The surface that this nanobody covers on its target, the probable disease resistance protein At1g52660 from Mangifera indica, is a largely nonpolar patch of helices and adjoining loops, with polar side chains along its rim. All structures and binding effects described here are predictions, not measurements, and may be mistaken.

Target sequence: MGCDKTFTVGTLTKQESWALFKELVGMDVENSIISSIAREVTAECDGLPIAIVTVARALKNRGMYEWRDALQQLKRSTSTNIEGMHENIS

Starting nanobody: EVQLVESGGGQVETGGSLRLSCQASGSISDIFLMAWFRQRPGKEREFVATILRFLSPTTYGSSVKGRFTISRDNAKSTVYLQMNSLKPEDTAVYYCYAKAGGSQSWGQGTQVTVSS

Predicted starting complex, target first:
Amino acid sequence: MGCDKTFTVGTLTKQESWALFKELVGMDVENSIISSIAREVTAECDGLPIAIVTVARALKNRGMYEWRDALQQLKRSTSTNIEGMHENIS
Amino acid sequence: EVQLVESGGGQVETGGSLRLSCQASGSISDIFLMAWFRQRPGKEREFVATILRFLSPTTYGSSVKGRFTISRDNAKSTVYLQMNSLKPEDTAVYYCYAKAGGSQSWGQGTQVTVSS
Repeated sequence: MGCDKTFTVGTLTKQESWALFKELVGMDVENSIISSIAREVTAECDGLPIAIVTVARALKNRGMYEWRDALQQLKRSTSTNIEGMHENIS
Repeated sequence: EVQLVESGGGQVETGGSLRLSCQASGSISDIFLMAWFRQRPGKEREFVATILRFLSPTTYGSSVKGRFTISRDNAKSTVYLQMNSLKPEDTAVYYCYAKAGGSQSWGQGTQVTVSS
């Protein structure tokens, strides 16, 4: 993976996203203590290659705290979605 | 919902510089990523640069790395693209993009034209 020309606005499947994320993070992430967090982080990228690449590079060689913080930041965006708030207003 | 407004496009000579701005409004606290894409004449939209809200990492397309710089001013909810050493091949409509949770937003685009 050395050519940035393959980055598009299209979306990857969950399987493709995970494969790309693992490749970029390196180290045996699938068999590590961060595996479940890494899968959640990957899912929060919604199949966007640029998100997957950028998040993977940012978290490569980081510790558990940084991984958990990143996931929390990604999930905060989801948890403040107006659709969730709408259910409680009627 | 996030609204994005680009500005700063225009015409410039080869070797020149331009700075694009993208101001976000609406549910801006939900944004985790902002980016610039471009669409050159007859081509599909392609990635230019991106910046994350947390850890502040950036990524650049290979054709612009070293010439373009993305930056962010959180107080103004604005992302900038500094474009230096411009070439005719950089001529395109530049689009601001934001990803927030389960939604995404695009700006209307701003034209950049680099003349020889």

Residues are numbered sequentially along each chain, not by an antibody scheme. At the start, CDR1 rests against the target's I50, A51, L74 and S77, CDR2 spans its helices around T54 and Q73, and CDR3 meets its D46 and L48. The binder's framework residues F37, F47 and W106 cover the target's F7, V9 and I50. Each trial edits the best design so far, called the parent, and is compared with it.

With A35Y+G102N, the predicted affinity for the target falls sharply. In the parent, A35 of CDR1 grazes the target's I50, and G102 of CDR3 grazes the target's D46. The variant cannot be placed reliably. A tyrosine may need more room than the alanine site offers, although either edit could be responsible.

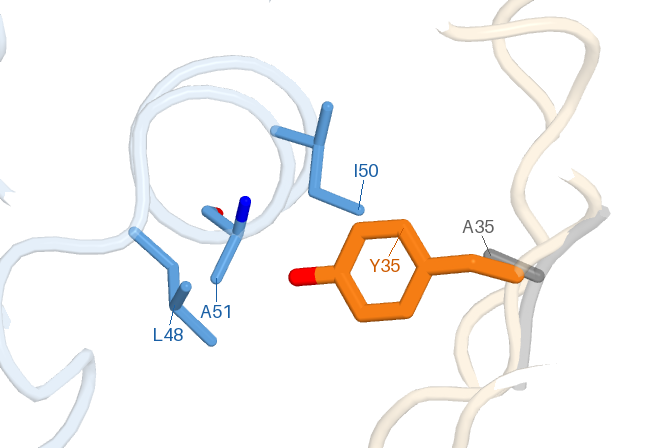
A35Y is laid onto the parent's pose, with the old side chain gray, the new one orange and the target's L48, I50 and A51 blue. Dashes in these pictures mark polar contacts in a single prediction; the description keeps to bonds found in a majority of the models.

S27G+I31F+L52F is predicted, relative to the parent, to be detrimental to binding. In CDR1, S27 has no lasting contact and I31 only brushes the target's S77, whereas L52 of CDR2 sits against the target's T54 and V55. No dependable pose emerges, so crowding by the new rings is only a possible explanation.

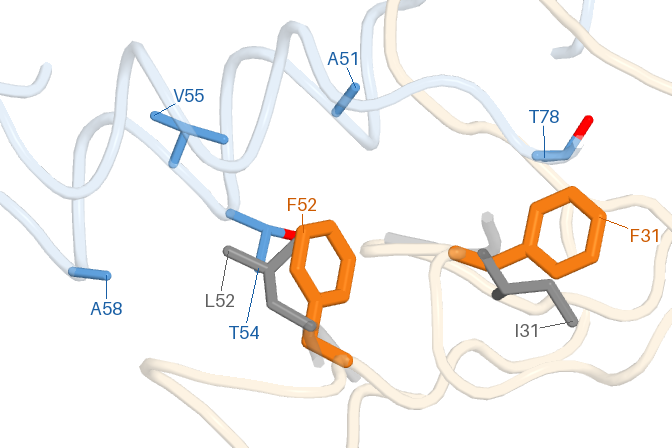
L52F and I31F are shown with the target's A51, T54, V55 and T78.

As far as modelled binding goes, I31L+R53I+F54A is beneficial, and the variant becomes the parent. Position 31 still brushes the target's S77, while position 53 gives up a faint contact with the target's Q73. In CDR2, A54 keeps the phenylalanine's packing against the target's Q73 and L74 but not A70. Elsewhere, the binder's F32 gains the target's E44 and T78, and the binder's T50 gains the target's I50. A less bulky CDR2 may let these residues settle closer.

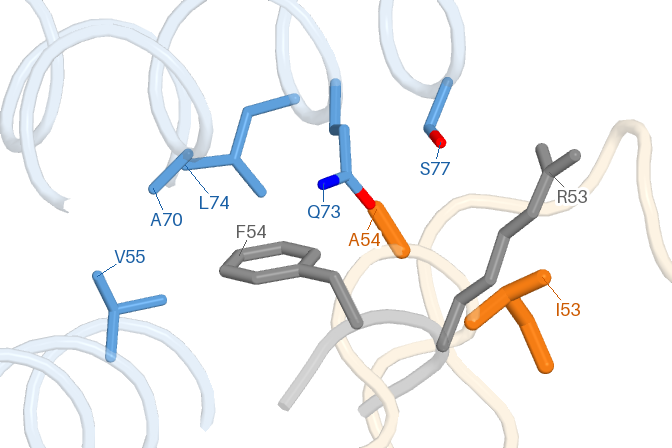
F54A and R53I are shown with the target's A70, Q73, L74 and S77.

The mutant L55Y+P57I is classified as strongly affinity-reducing in the prediction. Both sites are in CDR2, where L55 lies against the target's A70 and Q73 and P57 against its T54 and A58. The variant has no reliable placement, perhaps because larger side chains fit poorly between this loop and the helices.

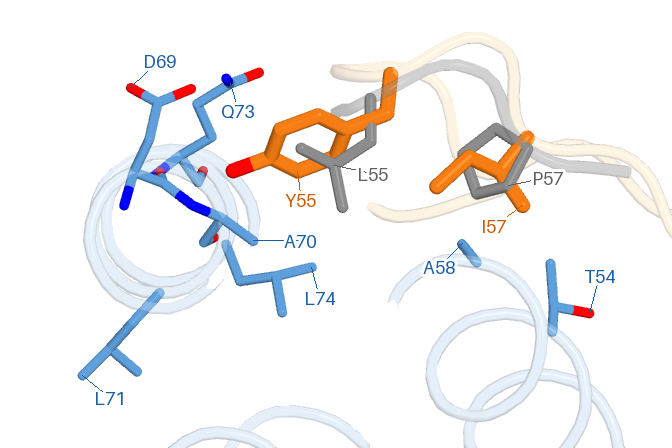
L55Y and P57I are laid onto the parent's pose beside the target's T54, A58, A70 and Q73.

When L52Y+L55Y+G101L is evaluated for binding, the computed call is strongly unfavorable. Tyrosines replace leucines that cover the target's A51, T54, V55, A70 and Q73, and leucine replaces a CDR3 glycine near the target's D46 and T78. The new contacts are uncertain. L55Y now appears in two large losses, though never alone.

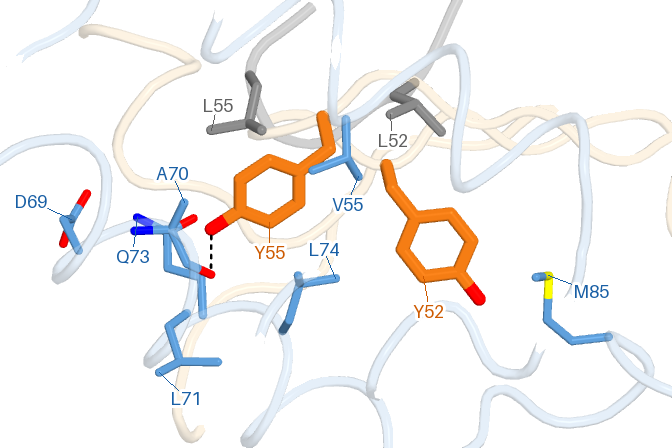
L55Y and L52Y are shown with the target's V55, A70, Q73 and L74.

For binding to the target, L31I+F32W+L55N is expected to be highly detrimental. L31I restores the starting residue at the rim. The parent's F32 fits among the target's E44, C45, A51 and T78, where tryptophan may be too large, and asparagine offers the target's A70 and Q73 less nonpolar surface than leucine. No trustworthy pose is available to distinguish these explanations.

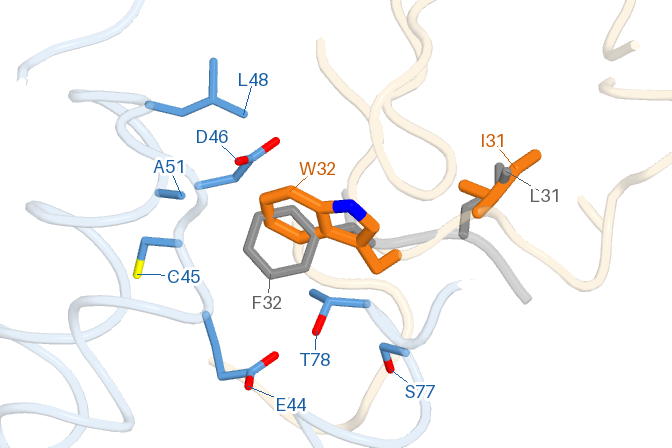
F32W and L31I are laid onto the parent's pose beside the target's E44, C45, A51, S77 and T78.

With K99R+Q104D, the predicted affinity rises, and both CDR3 edits are carried forward. Like the lysine, R99 forms a salt bridge with the target's D46 and leans on its L48, while position 104 still only grazes the target's V9. Arginine's broad charged group pairs well with a carboxylate, but the contacts do not explain the gain; a hydrogen bond from the binder's S62 to the target's D4 is even lost.

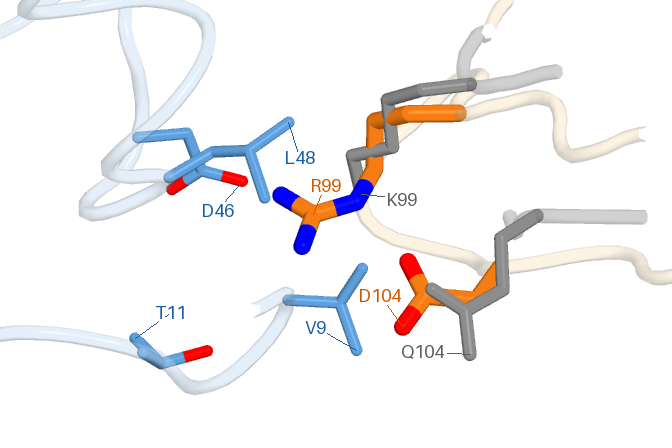
K99R and Q104D are shown with the target's V9, T11, D46 and L48.

Relative to the new parent, P57G+T59M is predicted to weaken binding. Glycine loses most of proline's contact with the target's T54 and A58. Methionine, also in CDR2, reaches the target's F7, I50, V53 and R57 but gives up threonine's hydrogen bond to the target's T54. The binder's T50 and A54 lose packing too, so the longer reach apparently fails to compensate.

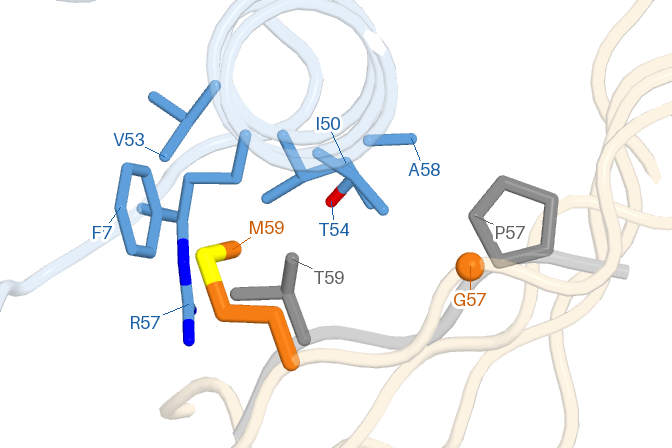
T59M and P57G are shown with the target's F7, I50, V53, T54 and R57.

As far as predicted binding goes, L33W+T59V+G102R is very detrimental. The parent's L33 nestles against the target's L48, I50 and A51, where tryptophan may not fit. Valine lacks the hydroxyl that T59 offers the target's T54, and arginine adds bulk beside the target's D46, despite its complementary charge. The variant finds no convincing pose.

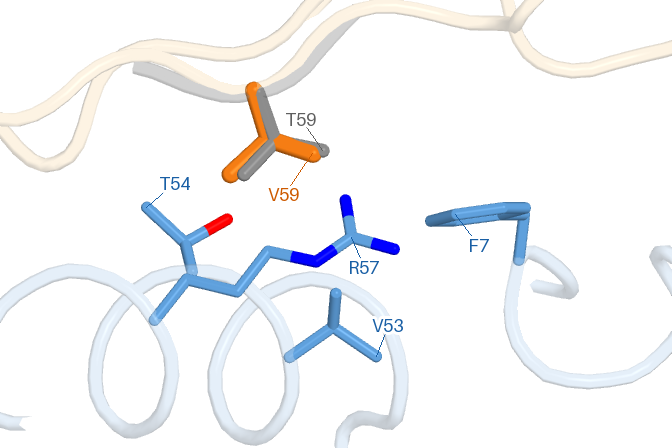
T59V is laid onto the parent's pose beside the target's F7, V53, T54 and R57.

The prediction classes D30E+D104Y as affinity-reducing. Position 30 in CDR1 keeps a faint contact with the target's S77 but not N81, and position 104 leaves the target's V9. As the binder shifts, its F32 replaces its L33 against the target's L48. These peripheral changes give no clear reason for the loss.

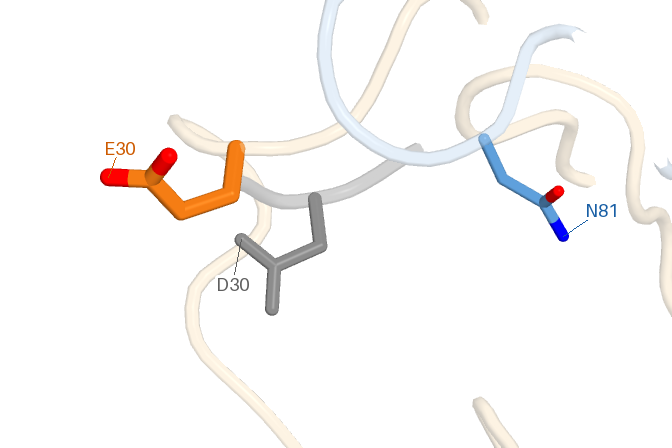
D30E is shown with the target's N81.

For I53R+P57L+T58L, all in CDR2, the computed call on binding is unfavorable. R53 only skims the target's Q73 and R76, L57 covers the target's T54 and A58 as proline does, and position 58 remains marginal. The contacts do not account for the decline, particularly as the binder's F32 and R99 gain interactions.

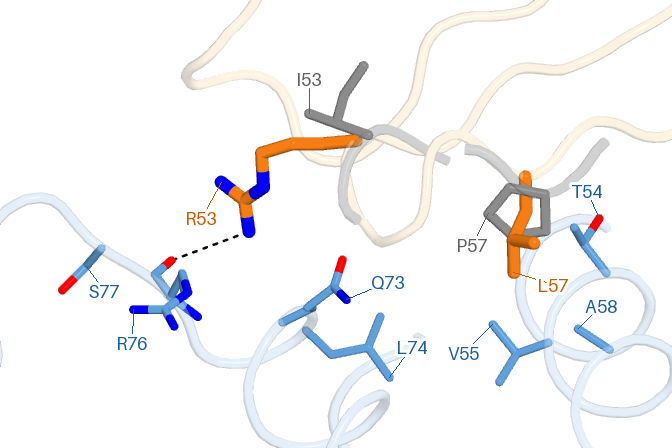
P57L and I53R are shown with the target's T54, A58, Q73 and R76.

For binding to the target, L31I+L52H+R99Y is predicted to be severely detrimental. The binder adopts a different pose, in which I31 has no stable contact and H52 leaves the target's A51 and T54 to skim its D69, A70 and Q73. Y99 hydrogen-bonds to the backbone of the target's E44 and lies against its L48, A51 and L74, but cannot form the salt bridge. Losing both a charge pair and nonpolar packing plausibly unseats the binder.

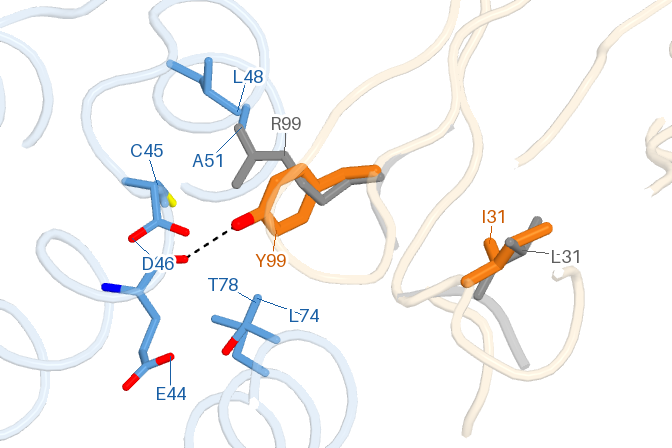
R99Y and L31I are shown near the target's E44, D46, L48 and L74, with the parent laid onto the new pose.

With A54I+R99K+D104Q, the modelled affinity falls steeply. K99 retains the salt bridge but no longer packs against the target's L48, and Q104 makes only glancing contacts. I54 meets the target's Q73 and L74 as alanine does, yet the binder shifts and its L33 and L55 lose packing. Two edits merely undo an earlier, more moderate gain, which suggests that bulk at position 54 adds a cost of its own.

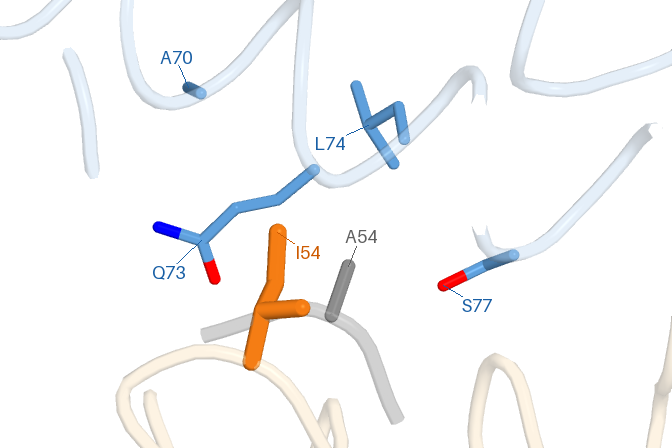
A54I is shown with the target's A70, Q73, L74 and S77.

L52M+R99S is expected to bind far less well than the parent. Methionine preserves leucine's contacts with the target's A51 and T54 and adds its V55. Serine, short and uncharged, loses the salt bridge to the target's D46 and scarcely reaches its L48. This makes R99S the likelier cause, although it is not tested alone.

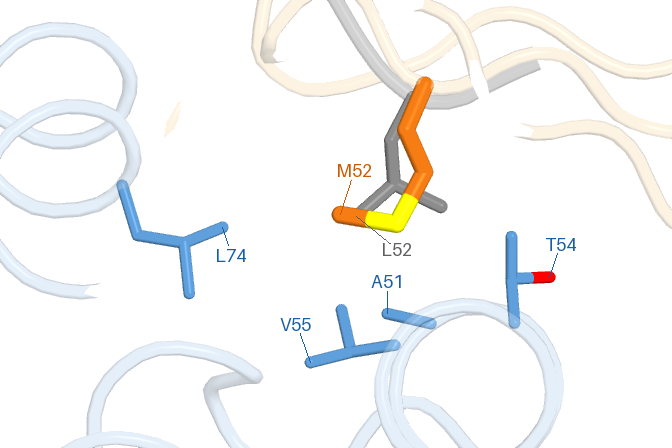
L52M is shown with the target's A51, T54, V55 and L74.

As far as computed binding goes, F32Y+A35T+R99Y is highly detrimental. Y32 gains a hydrogen bond to the backbone of the target's E44, while Y99 replaces the salt bridge to the target's D46 with a hydrogen bond. The pose moves, and binder positions 33, 35 and 37 all lose contact with the target's I50. The new hydrogen bonds seem a poor exchange for a charge pair and nonpolar cover.

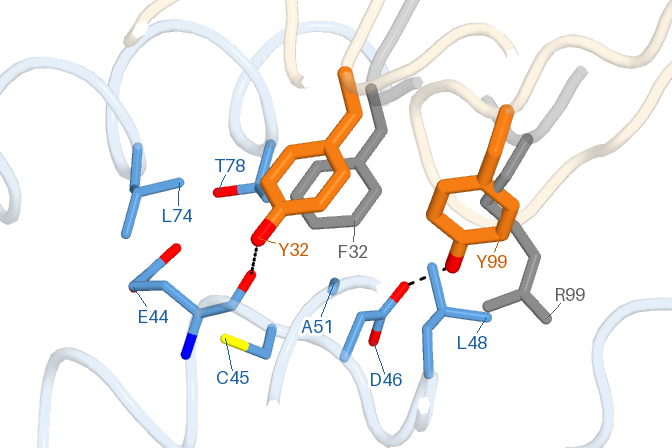
F32Y and R99Y are shown with the target's E44, D46, L48 and A51.

The mutant F32L+L33A+A100R is predicted to be affinity-enhancing and becomes the parent. L32 sits against the target's C45, L48 and A51, A33 only grazes the target's L48, and position 100 has no steady contact before or after. The binder shifts, bringing its Y97 against the target's L48 and letting R99 hydrogen-bond to the backbone of the target's G10 and D46. Smaller CDR1 side chains may thus allow CDR3 to seat better.

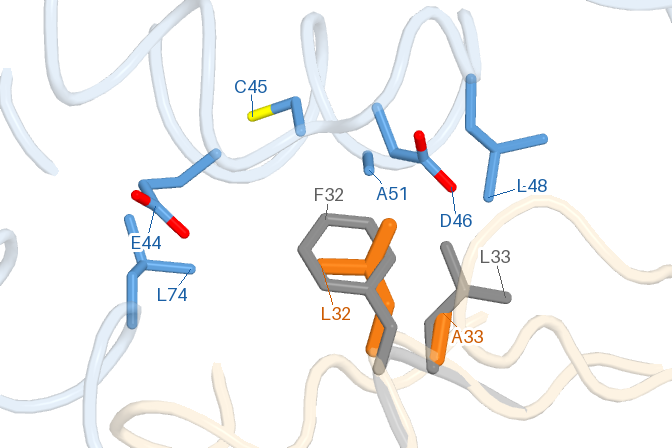
F32L and L33A are shown near the target's C45, L48 and A51, with the parent laid onto the new pose.

When D30N+P57A is evaluated for binding, the predicted call is favorable, and both edits are kept. N30 removes a charge at the rim and lightly touches the target's S77 and now N81. A57 trades proline's packing against the target's T54 for slight contact with that residue and the target's A58. In the adjusted pose, the binder's L55 gains the target's L74 but loses a backbone hydrogen bond to the target's Q73. The benefit may therefore be indirect.

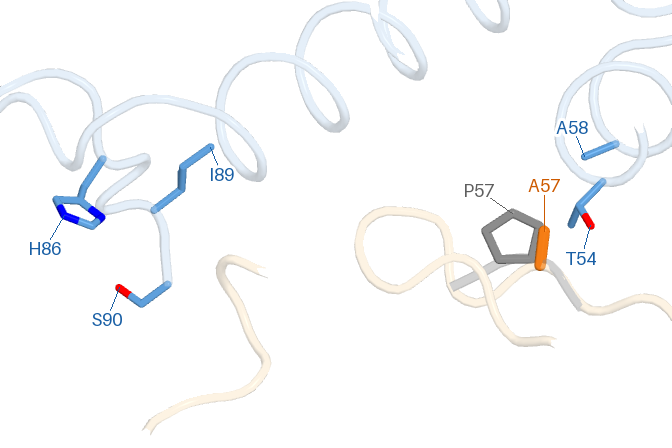
P57A is shown with the target's T54 and A58.

For binding to the target, Y97L+G101E+G102H is predicted to be strongly detrimental. In the parent's CDR3, Y97 covers the target's V9 and L48, G101 lies near the target's D46, and the backbone of G102 hydrogen-bonds to that aspartate. The variant cannot be positioned with confidence. Plausible causes are the lost ring, repulsion between glutamate and aspartate, and distortion of a loop that needs glycine's flexibility.

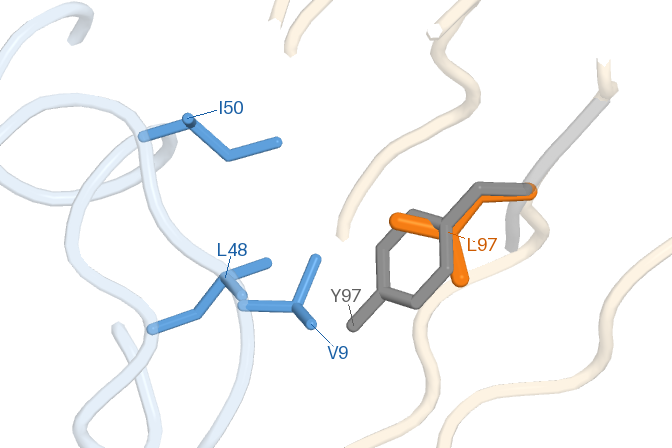
Y97L is laid onto the parent's pose beside the target's V9, L48 and I50.

The best design overall carries D30N+I31L+F32L+L33A+R53I+F54A+P57A+K99R+A100R+Q104D. It is predicted to bind far better than the starting nanobody, through a confidently modelled interface.

Final sequence: EVQLVESGGGQVETGGSLRLSCQASGSISNLLAMAWFRQRPGKEREFVATILIALSATTYGSSVKGRFTISRDNAKSTVYLQMNSLKPEDTAVYYCYARRGGSDSWGQGTQVTVSS

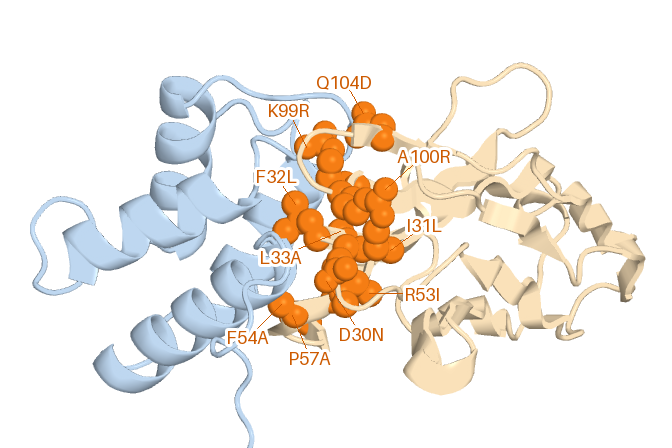
The final complex is shown with the target pale blue, the binder pale orange and the side chains that differ from the start as orange spheres.

The predictions favor a binder that combines nonpolar cover with a positive charge beside the target's D46. Arginine at binder position 99 supplies that salt bridge, rests on the target's L48, and hydrogen-bonds to the target's T11 and the backbone of its G10 and D46. Aromatic side chains at binder positions 37, 47, 97 and 106 cover the target's F7, V9, L48 and I50. Leucines at 32, 52 and 55 fit against the helices, while T59 and the backbones of S29 and G102 hydrogen-bond to the target's T54, S77 and D46, respectively.

The predictions also favor small residues around these contacts, with alanine at binder positions 33, 35, 54 and 57 and glycine at 101 and 102. They disfavor variants that remove the charge at 99, lose the hydroxyl at 59, or introduce large rings at 32, 33, 35, 52 or 55. Because every trial combines edits, these preferences are inferences from recurring patterns, but together they suggest that this surface rewards a close fit more than added bulk.